Engineer: Which surface of the target does the binder cover?

Analyst: A patch of strands and neighbouring loops on an HNH nuclease domain-containing protein from Mycobacteriales. Every structure here, and every gain, loss or tie in binding, is computed rather than measured.

Engineer: The target sequence is: MTEIIIDGETVPLQMGRERRLFPAHLRKAIILRDETCIKCGAPPSHTQVHHIQHWTDDGNTDLDNGCLLCQRCHTQVHHHGWDILLGYDRHPWLIPPADIDPQRRALPAHNRRTMRLDDAA

The starting design, a 71-residue minibinder, is: SRRKELIKKAKELIEKFKKKFPEDSEKAEKLLEELEKNGFTNEFMDNFIQAMGPRLLKNKKLYMELFRLAQ

Predicted starting complex, target first:
Amino acid sequence: MTEIIIDGETVPLQMGRERRLFPAHLRKAIILRDETCIKCGAPPSHTQVHHIQHWTDDGNTDLDNGCLLCQRCHTQVHHHGWDILLGYDRHPWLIPPADIDPQRRALPAHNRRTMRLDDAA
Amino acid sequence: SRRKELIKKAKELIEKFKKKFPEDSEKAEKLLEELEKNGFTNEFMDNFIQAMGPRLLKNKKLYMELFRLAQ
């Protein structure tokens, strides 16, 4: 998948290595997917789009390599050794460092739990 | 059917994980039991990622096989 329609326009989901910063159309697409900070649930106005694989580690600026994090959670991810994996449904998963969970069990993004609760209700 | 083929492919993927990561054999066996009991479901796929996330993170080939199953 290389394109989607946003506001009636076809836009690319992959910017590759041409741009380091996530452009507005990728931010809009990532907000539609993530809805909130994937770790704590903070609203999009308190978030930025962050690379899952860092730019300095040859991470691309693509829908499949960005996620929403508030500044606090981004700092925690960066300093505490959290990893993020985009799952089979293109949804982010958080992998805690071993000092938080020795088995490093992946946790779904915040909005996945809300969707599951609605199904149960 | 497509459902039966997905179950067969998922079983093959779990066996690959079991062979490649024998220290995770208990996790692999639980996933096989769930697949046999409940079939190929979104819950199965979620449980796969939850249990095997660090292995998928470090092994992109196996991750892409799981991803392809979901397509």

How do they meet?

Analyst: The binder's third and fourth helices lie against the target's strand residues Leu85, Leu86, Gly87, Trp93 and Ile95, and against Tyr88 in a loop.

Engineer: The binder's Leu56, in helix 3, rests on the target's Leu85. Does L56R strengthen the hold?

Analyst: No, predicted binding gets much weaker, and no reliable complex emerges. Arginine probably puts a charge where the target offers a greasy side chain. The starting sequence remains the working design.

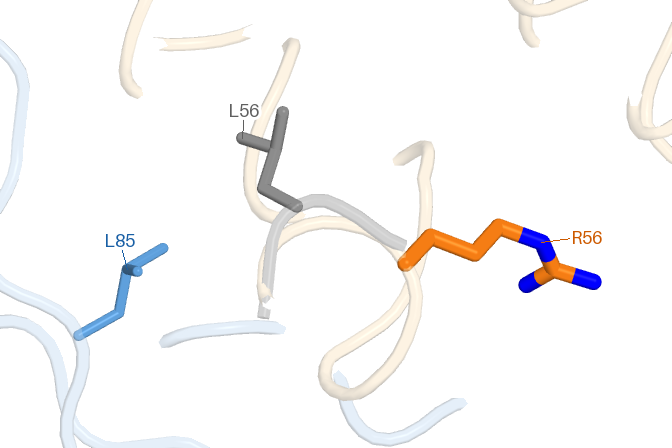
L56R overlaid on the earlier pose near the target's Leu85, with the old side chain gray, the new one orange and target residues blue. In every panel, a dashed line is a polar contact in that particular model; the text counts only contacts that most of the models share.

Engineer: In helix 3, Asn42 makes a backbone hydrogen bond to the target's Tyr88, Met45 leans on that tyrosine, and Leu57 touches the target's Asp83, Leu85 and Ile95. Will the target be bound less tightly after N42F+M45R+L57P?

Analyst: Yes, far less tightly in the prediction, with no dependable placement. Proline can disrupt a helix and arginine adds charge to a packing site, but no single mutation can be blamed.

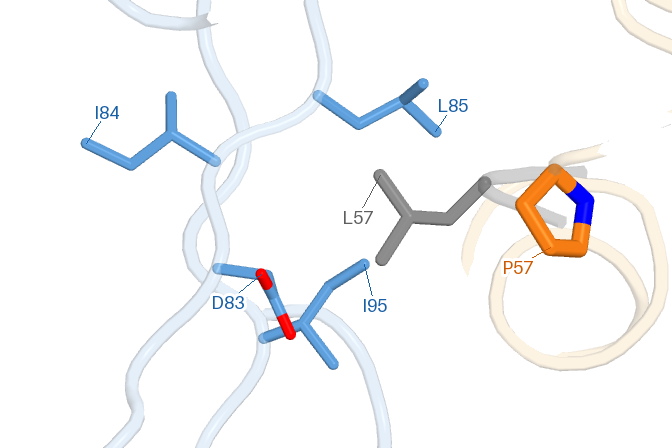
L57P overlaid on the earlier pose beside the target's Asp83, Ile84, Leu85 and Ile95.

Engineer: The binder's Asp46 hydrogen-bonds to the target's Tyr88 and touches Trp93, while Lys60, in helix 4, bonds to the target's Gln53. Should D46I+L57I+K60R, which also alters that same leucine, leave binding intact or change it?

Analyst: Change it, much for the worse by the prediction, leaving the pose uncertain. Isoleucine cannot make the aspartate's hydrogen bond, although the other mutations may contribute too.

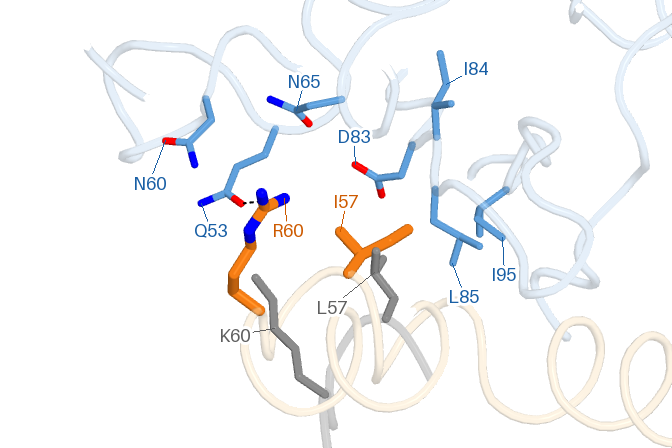
L57I and K60R with target residues including Gln53, Asp83, Leu85 and Ile95.

Engineer: Gln50, in helix 3, shares a backbone-to-backbone hydrogen bond with the target's Ala106. Does Q50R make the binder stick better?

Analyst: Yes, predicted binding improves greatly, and this becomes the working design. Arg50 keeps the backbone bond and also lies against the target's Arg105. That contact is the visible difference, but it need not be the cause.

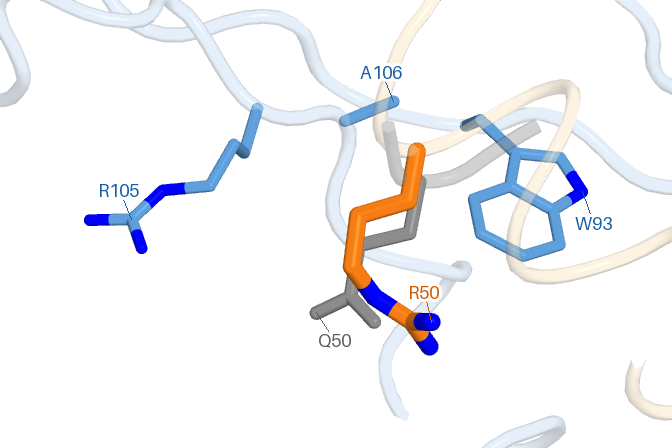
Q50R beside the target's Trp93, Arg105 and Ala106.

Engineer: Ala10, in helix 1, has no lasting contact with the target. Does the A10G variant hold on more tightly?

Analyst: Seemingly not; its predicted grip loosens, so Ala10 stays. Gly10 makes no lasting contact either, so the interface doesn't explain this. Glycine's flexibility may destabilize the binder's helix.

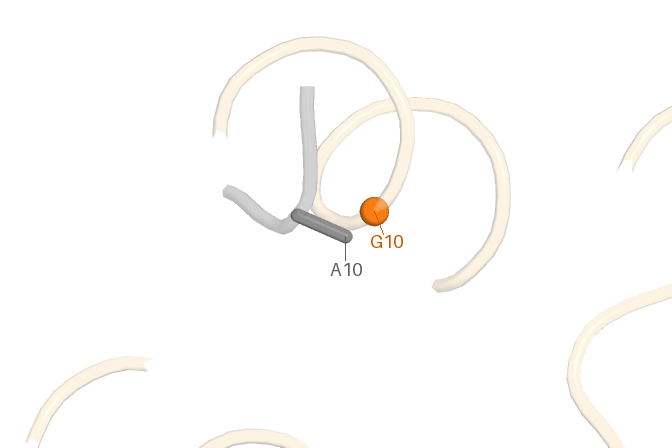
A10G, with no target residue close enough to show.

Engineer: Back to Leu57, which sits against the target's Asp83, Leu85 and Ile95. Give me a call on L57K: keep, cut or indifferent?

Analyst: Cut; predicted binding worsens sharply and no convincing pose remains. In this design, losing leucine's hydrophobic packing may cost more than lysine can recover near Asp83.

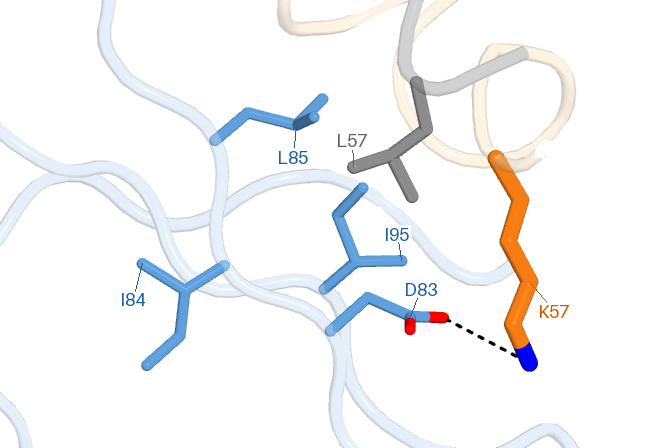
L57K among the target's Asp83, Ile84, Leu85 and Ile95.

Engineer: Arg50 touches the target's Arg105 and bonds to Ala106 through the backbone. Does R50G strengthen the hold?

Analyst: No, predicted binding stays roughly where it was, and Arg50 is retained. Gly50 preserves the backbone bond, and the binder's Asn47 picks up a hydrogen bond to Arg105. Arginine's packing therefore looks dispensable, perhaps because Asn47 compensates. The contacts don't explain why glutamine fares so much worse than either.

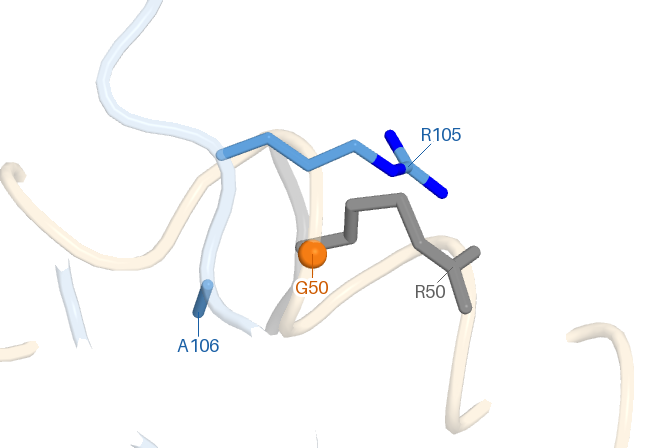
R50G next to the target's Arg105 and Ala106.

Engineer: Tyr63, in helix 4, rests on the target's Leu85 and hydrogen-bonds to the backbone of Leu86. Will the target be bound less tightly after Y63I?

Analyst: Yes, the prediction is much less tightly, so Tyr63 stays. Ile63 still reaches Leu85, but the hydrogen bond disappears, and the binder's Phe67 loses touch with the target's Arg90. This position probably needs a side chain that can both pack and bond to the strand's backbone.

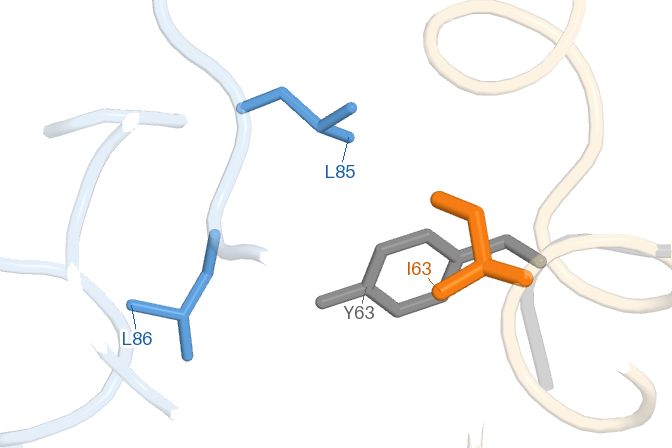
Y63I beside the target's Leu85 and Leu86.

Engineer: Ile49, in helix 3, nestles against the target's Gly87, Tyr88 and Trp93. Should I expect I49S to leave binding intact or change it?

Analyst: Change it, with a large predicted loss and no trustworthy pose. Serine is small and polar, and likely leaves a gap in the hydrophobic middle of the interface.

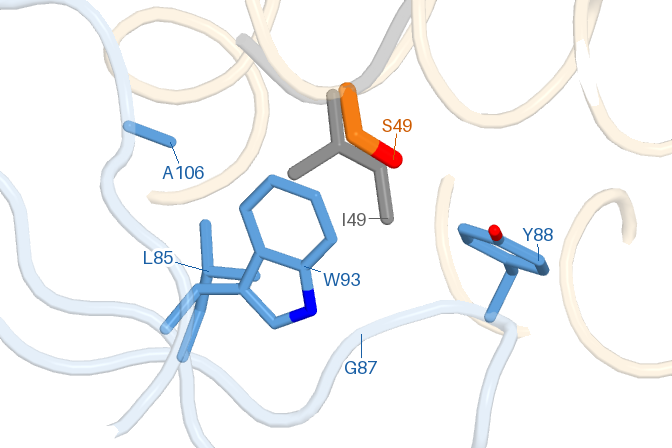
I49S with the target's Leu85, Gly87, Tyr88, Trp93 and Ala106.

Engineer: Leu66, in helix 4, makes no consistent contact with the target. Does L66Y make the binder stick better?

Analyst: Yes, it improves predicted binding and joins the working design. Tyr66 reaches the target's Tyr88. The binder's Ile49 shifts its contacts from Gly87 and Tyr88 to Leu85, and Tyr63 now meets the target's His54 and Trp55. The longer aromatic side chain plausibly bridges a gap that leucine cannot, though the rearrangement may help too.

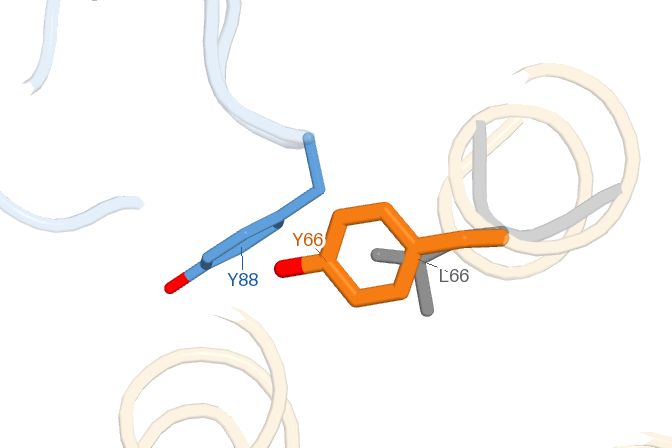
L66Y near the target's Tyr88, with the old binder overlaid on the new pose.

Engineer: Ile49 now lies on the target's Leu85 and Trp93. Does the I49M variant hold on more tightly?

Analyst: Seemingly not; its predicted grip stays similar, so the working design is unchanged. Met49 keeps those contacts and adds Ala106. The binder's Arg50 trades Arg105 for Trp93, and Tyr66 gains Gly87 and a hydrogen bond to Tyr88's backbone. However, Asp46 loses its bond to Tyr88 and Leu56 leaves Leu85. The gains and losses appear to cancel.

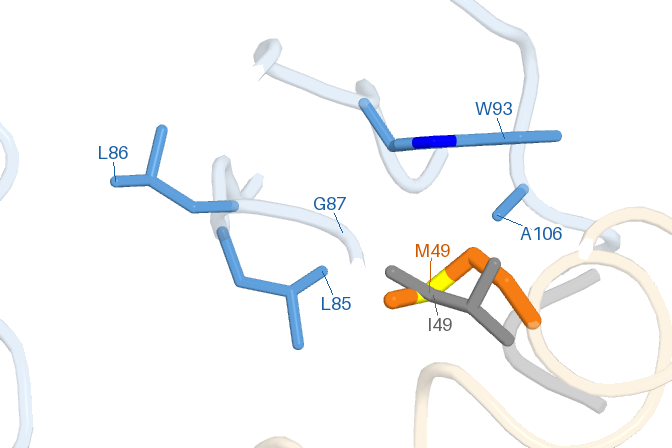
I49M among the target's Leu85, Leu86, Gly87, Trp93 and Ala106.

Engineer: Next is I49M+Y63H+F67M. Ile49 is as before, and Tyr63 touches the target's His54, Trp55 and Leu85 while bonding to Leu86. Phe67, in helix 4, covers the target's Gly87, Tyr88 and Arg90. Keep, cut or indifferent?

Analyst: Keep; predicted binding improves, and all three enter the working design. Met49 again adds Ala106. His63 gives up His54 and Trp55 but preserves the Leu85 contact and the bond to Leu86's backbone. Met67 lies along Leu86, Gly87 and Arg90. Elsewhere, Tyr66 gains Gly87, while Leu56 loses Leu85 and Lys60 loses Trp55. Since I49M alone is neutral, the gain probably involves the helix 4 mutations, perhaps through a closer fit along the strand, but neither is isolated.

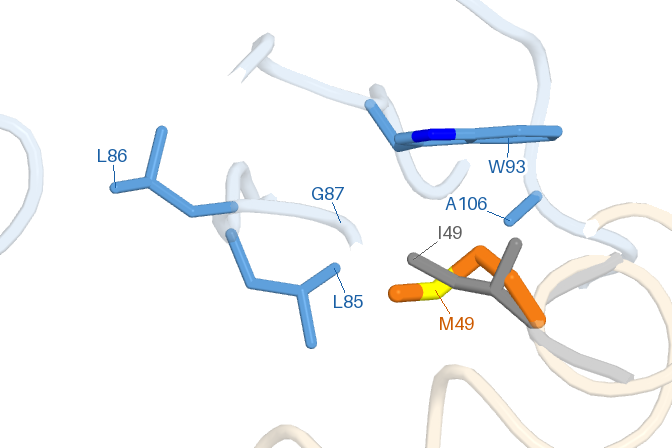
I49M from the combined variant, with the target's Leu85, Leu86, Gly87, Trp93 and Ala106.

Engineer: Thr41, in a binder loop, only grazes the target's Leu117. Met49 and His63 have the contacts you just described. Does T41I+M49F+H63I strengthen the hold?

Analyst: No, predicted binding gets far weaker, without a credible pose. Isoleucine at 63 again cannot make the hydrogen bond, and a rigid ring may crowd position 49. Their shares, and that of T41I, can't be separated.

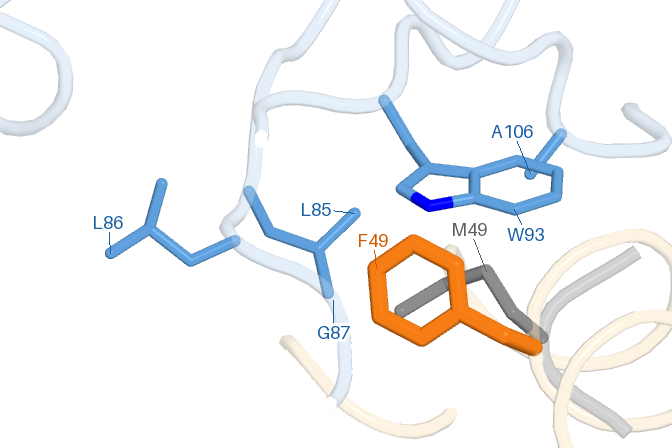
M49F overlaid on the earlier pose near the target's Leu85, Gly87, Trp93 and Ala106.

Engineer: Glu29, in helix 2, has no regular contact with the target. Will the target be bound less tightly after E29D?

Analyst: No, about equally tightly in the prediction, and Glu29 stays. Asp29 also sits outside the interface and keeps the same charge, which probably explains the tolerance.

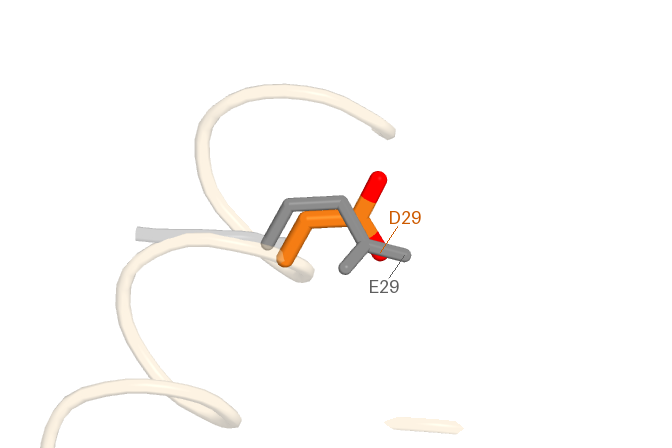
E29D, with no target residue near enough to appear.

Engineer: Lys9, in helix 1, has no stable target contact. Leu57 still meets the target's Asp83, Leu85 and Ile95, and Ala70, in helix 4, touches its Tyr88. Should K9R+L57K+A70P leave binding intact or change it?

Analyst: Leave it intact, by the prediction, and the variant isn't adopted. Arg9 stays off the interface, and Pro70 touches Tyr88 and Leu117. Lys57 loses Ile95, keeps Asp83 and Leu85, and hydrogen-bonds to the backbone of the target's Ile84. The cost of L57K thus seems to depend on context. The improved interface may absorb it, or the accompanying mutations may offset it.

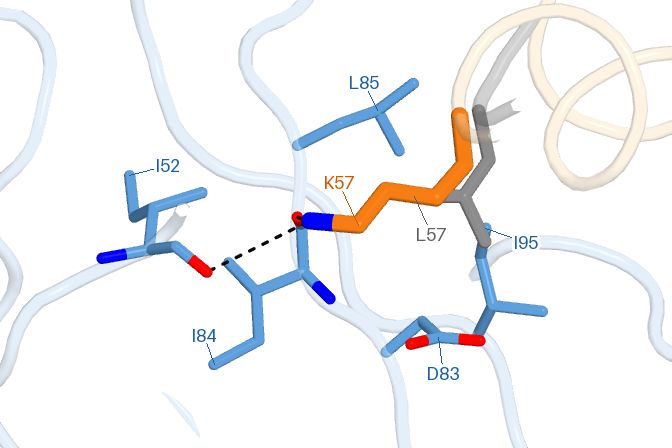
L57K from the combined variant, near the target's Asp83, Ile84, Leu85 and Ile95.

Engineer: Asp46 now bonds to the target's Tyr88, touches Trp93 and forms a salt bridge with Arg112. Met49 sits on Leu85, Trp93 and Ala106, and Leu56 just brushes Leu85. Does D46F+M49F+L56Q make the binder stick better?

Analyst: No, it makes predicted binding much worse, with no well-defined complex. Phe46 can make neither of the aspartate's polar bonds, and the added rings may crowd Trp93. L56Q's part is unresolved.

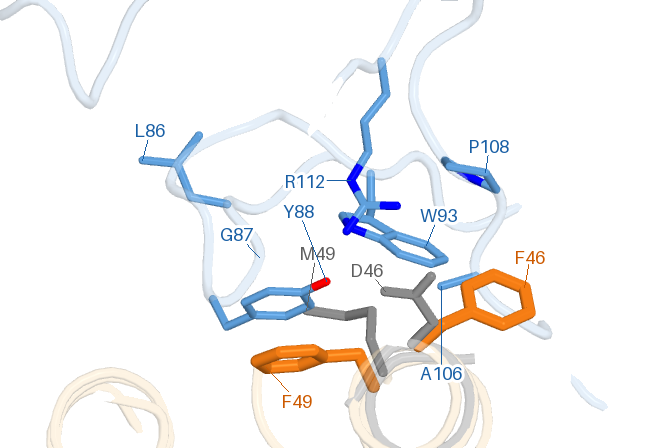
M49F and D46F overlaid on the earlier pose near the target's Tyr88, Trp93, Ala106 and Arg112.

Engineer: Which design comes out best overall?

Analyst: The one carrying I49M+Q50R+Y63H+L66Y+F67M, predicted to bind far better than the start, with a confidently modelled interface. Its sequence is: SRRKELIKKAKELIEKFKKKFPEDSEKAEKLLEELEKNGFTNEFMDNFMRAMGPRLLKNKKLHMEYMRLAQ

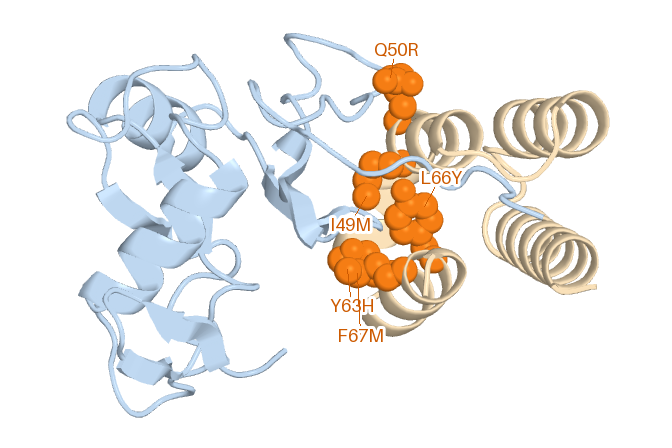
The final complex, with the target pale blue, the binder pale orange and side chains that differ from the start as orange spheres.

Engineer: So what does this target want from a binder?

Analyst: The predictions favor hydrophobic cover over its Leu85, Trp93 and Ile95. That means isoleucine or methionine at binder position 49, with Pro54 and Leu57 alongside. They favor surrounding the target's Tyr88 with Met45, Ala70 and a tyrosine at 66, with Met67 along the adjoining strand.

Polar contacts frame that packing. Position 63 suits histidine or tyrosine, which can bond to the target's Leu86 backbone. Asp46 pairs with the target's Tyr88 and Arg112, and position 50, where arginine and glycine both serve, bonds to Ala106 through its backbone. In the final model, Asn42 also bonds to the target's Tyr88 and the backbone of Met115 and Leu117, and Arg3 forms a salt bridge with Asp119.

The predictions argue against serine at 49, arginine at 56, isoleucine at 63 and glycine at 10. Lysine at 57 is risky, tolerated in only one setting. Phenylalanine at 49 and hydrophobic replacements for Asp46 are also suspect, though they appear only alongside other mutations.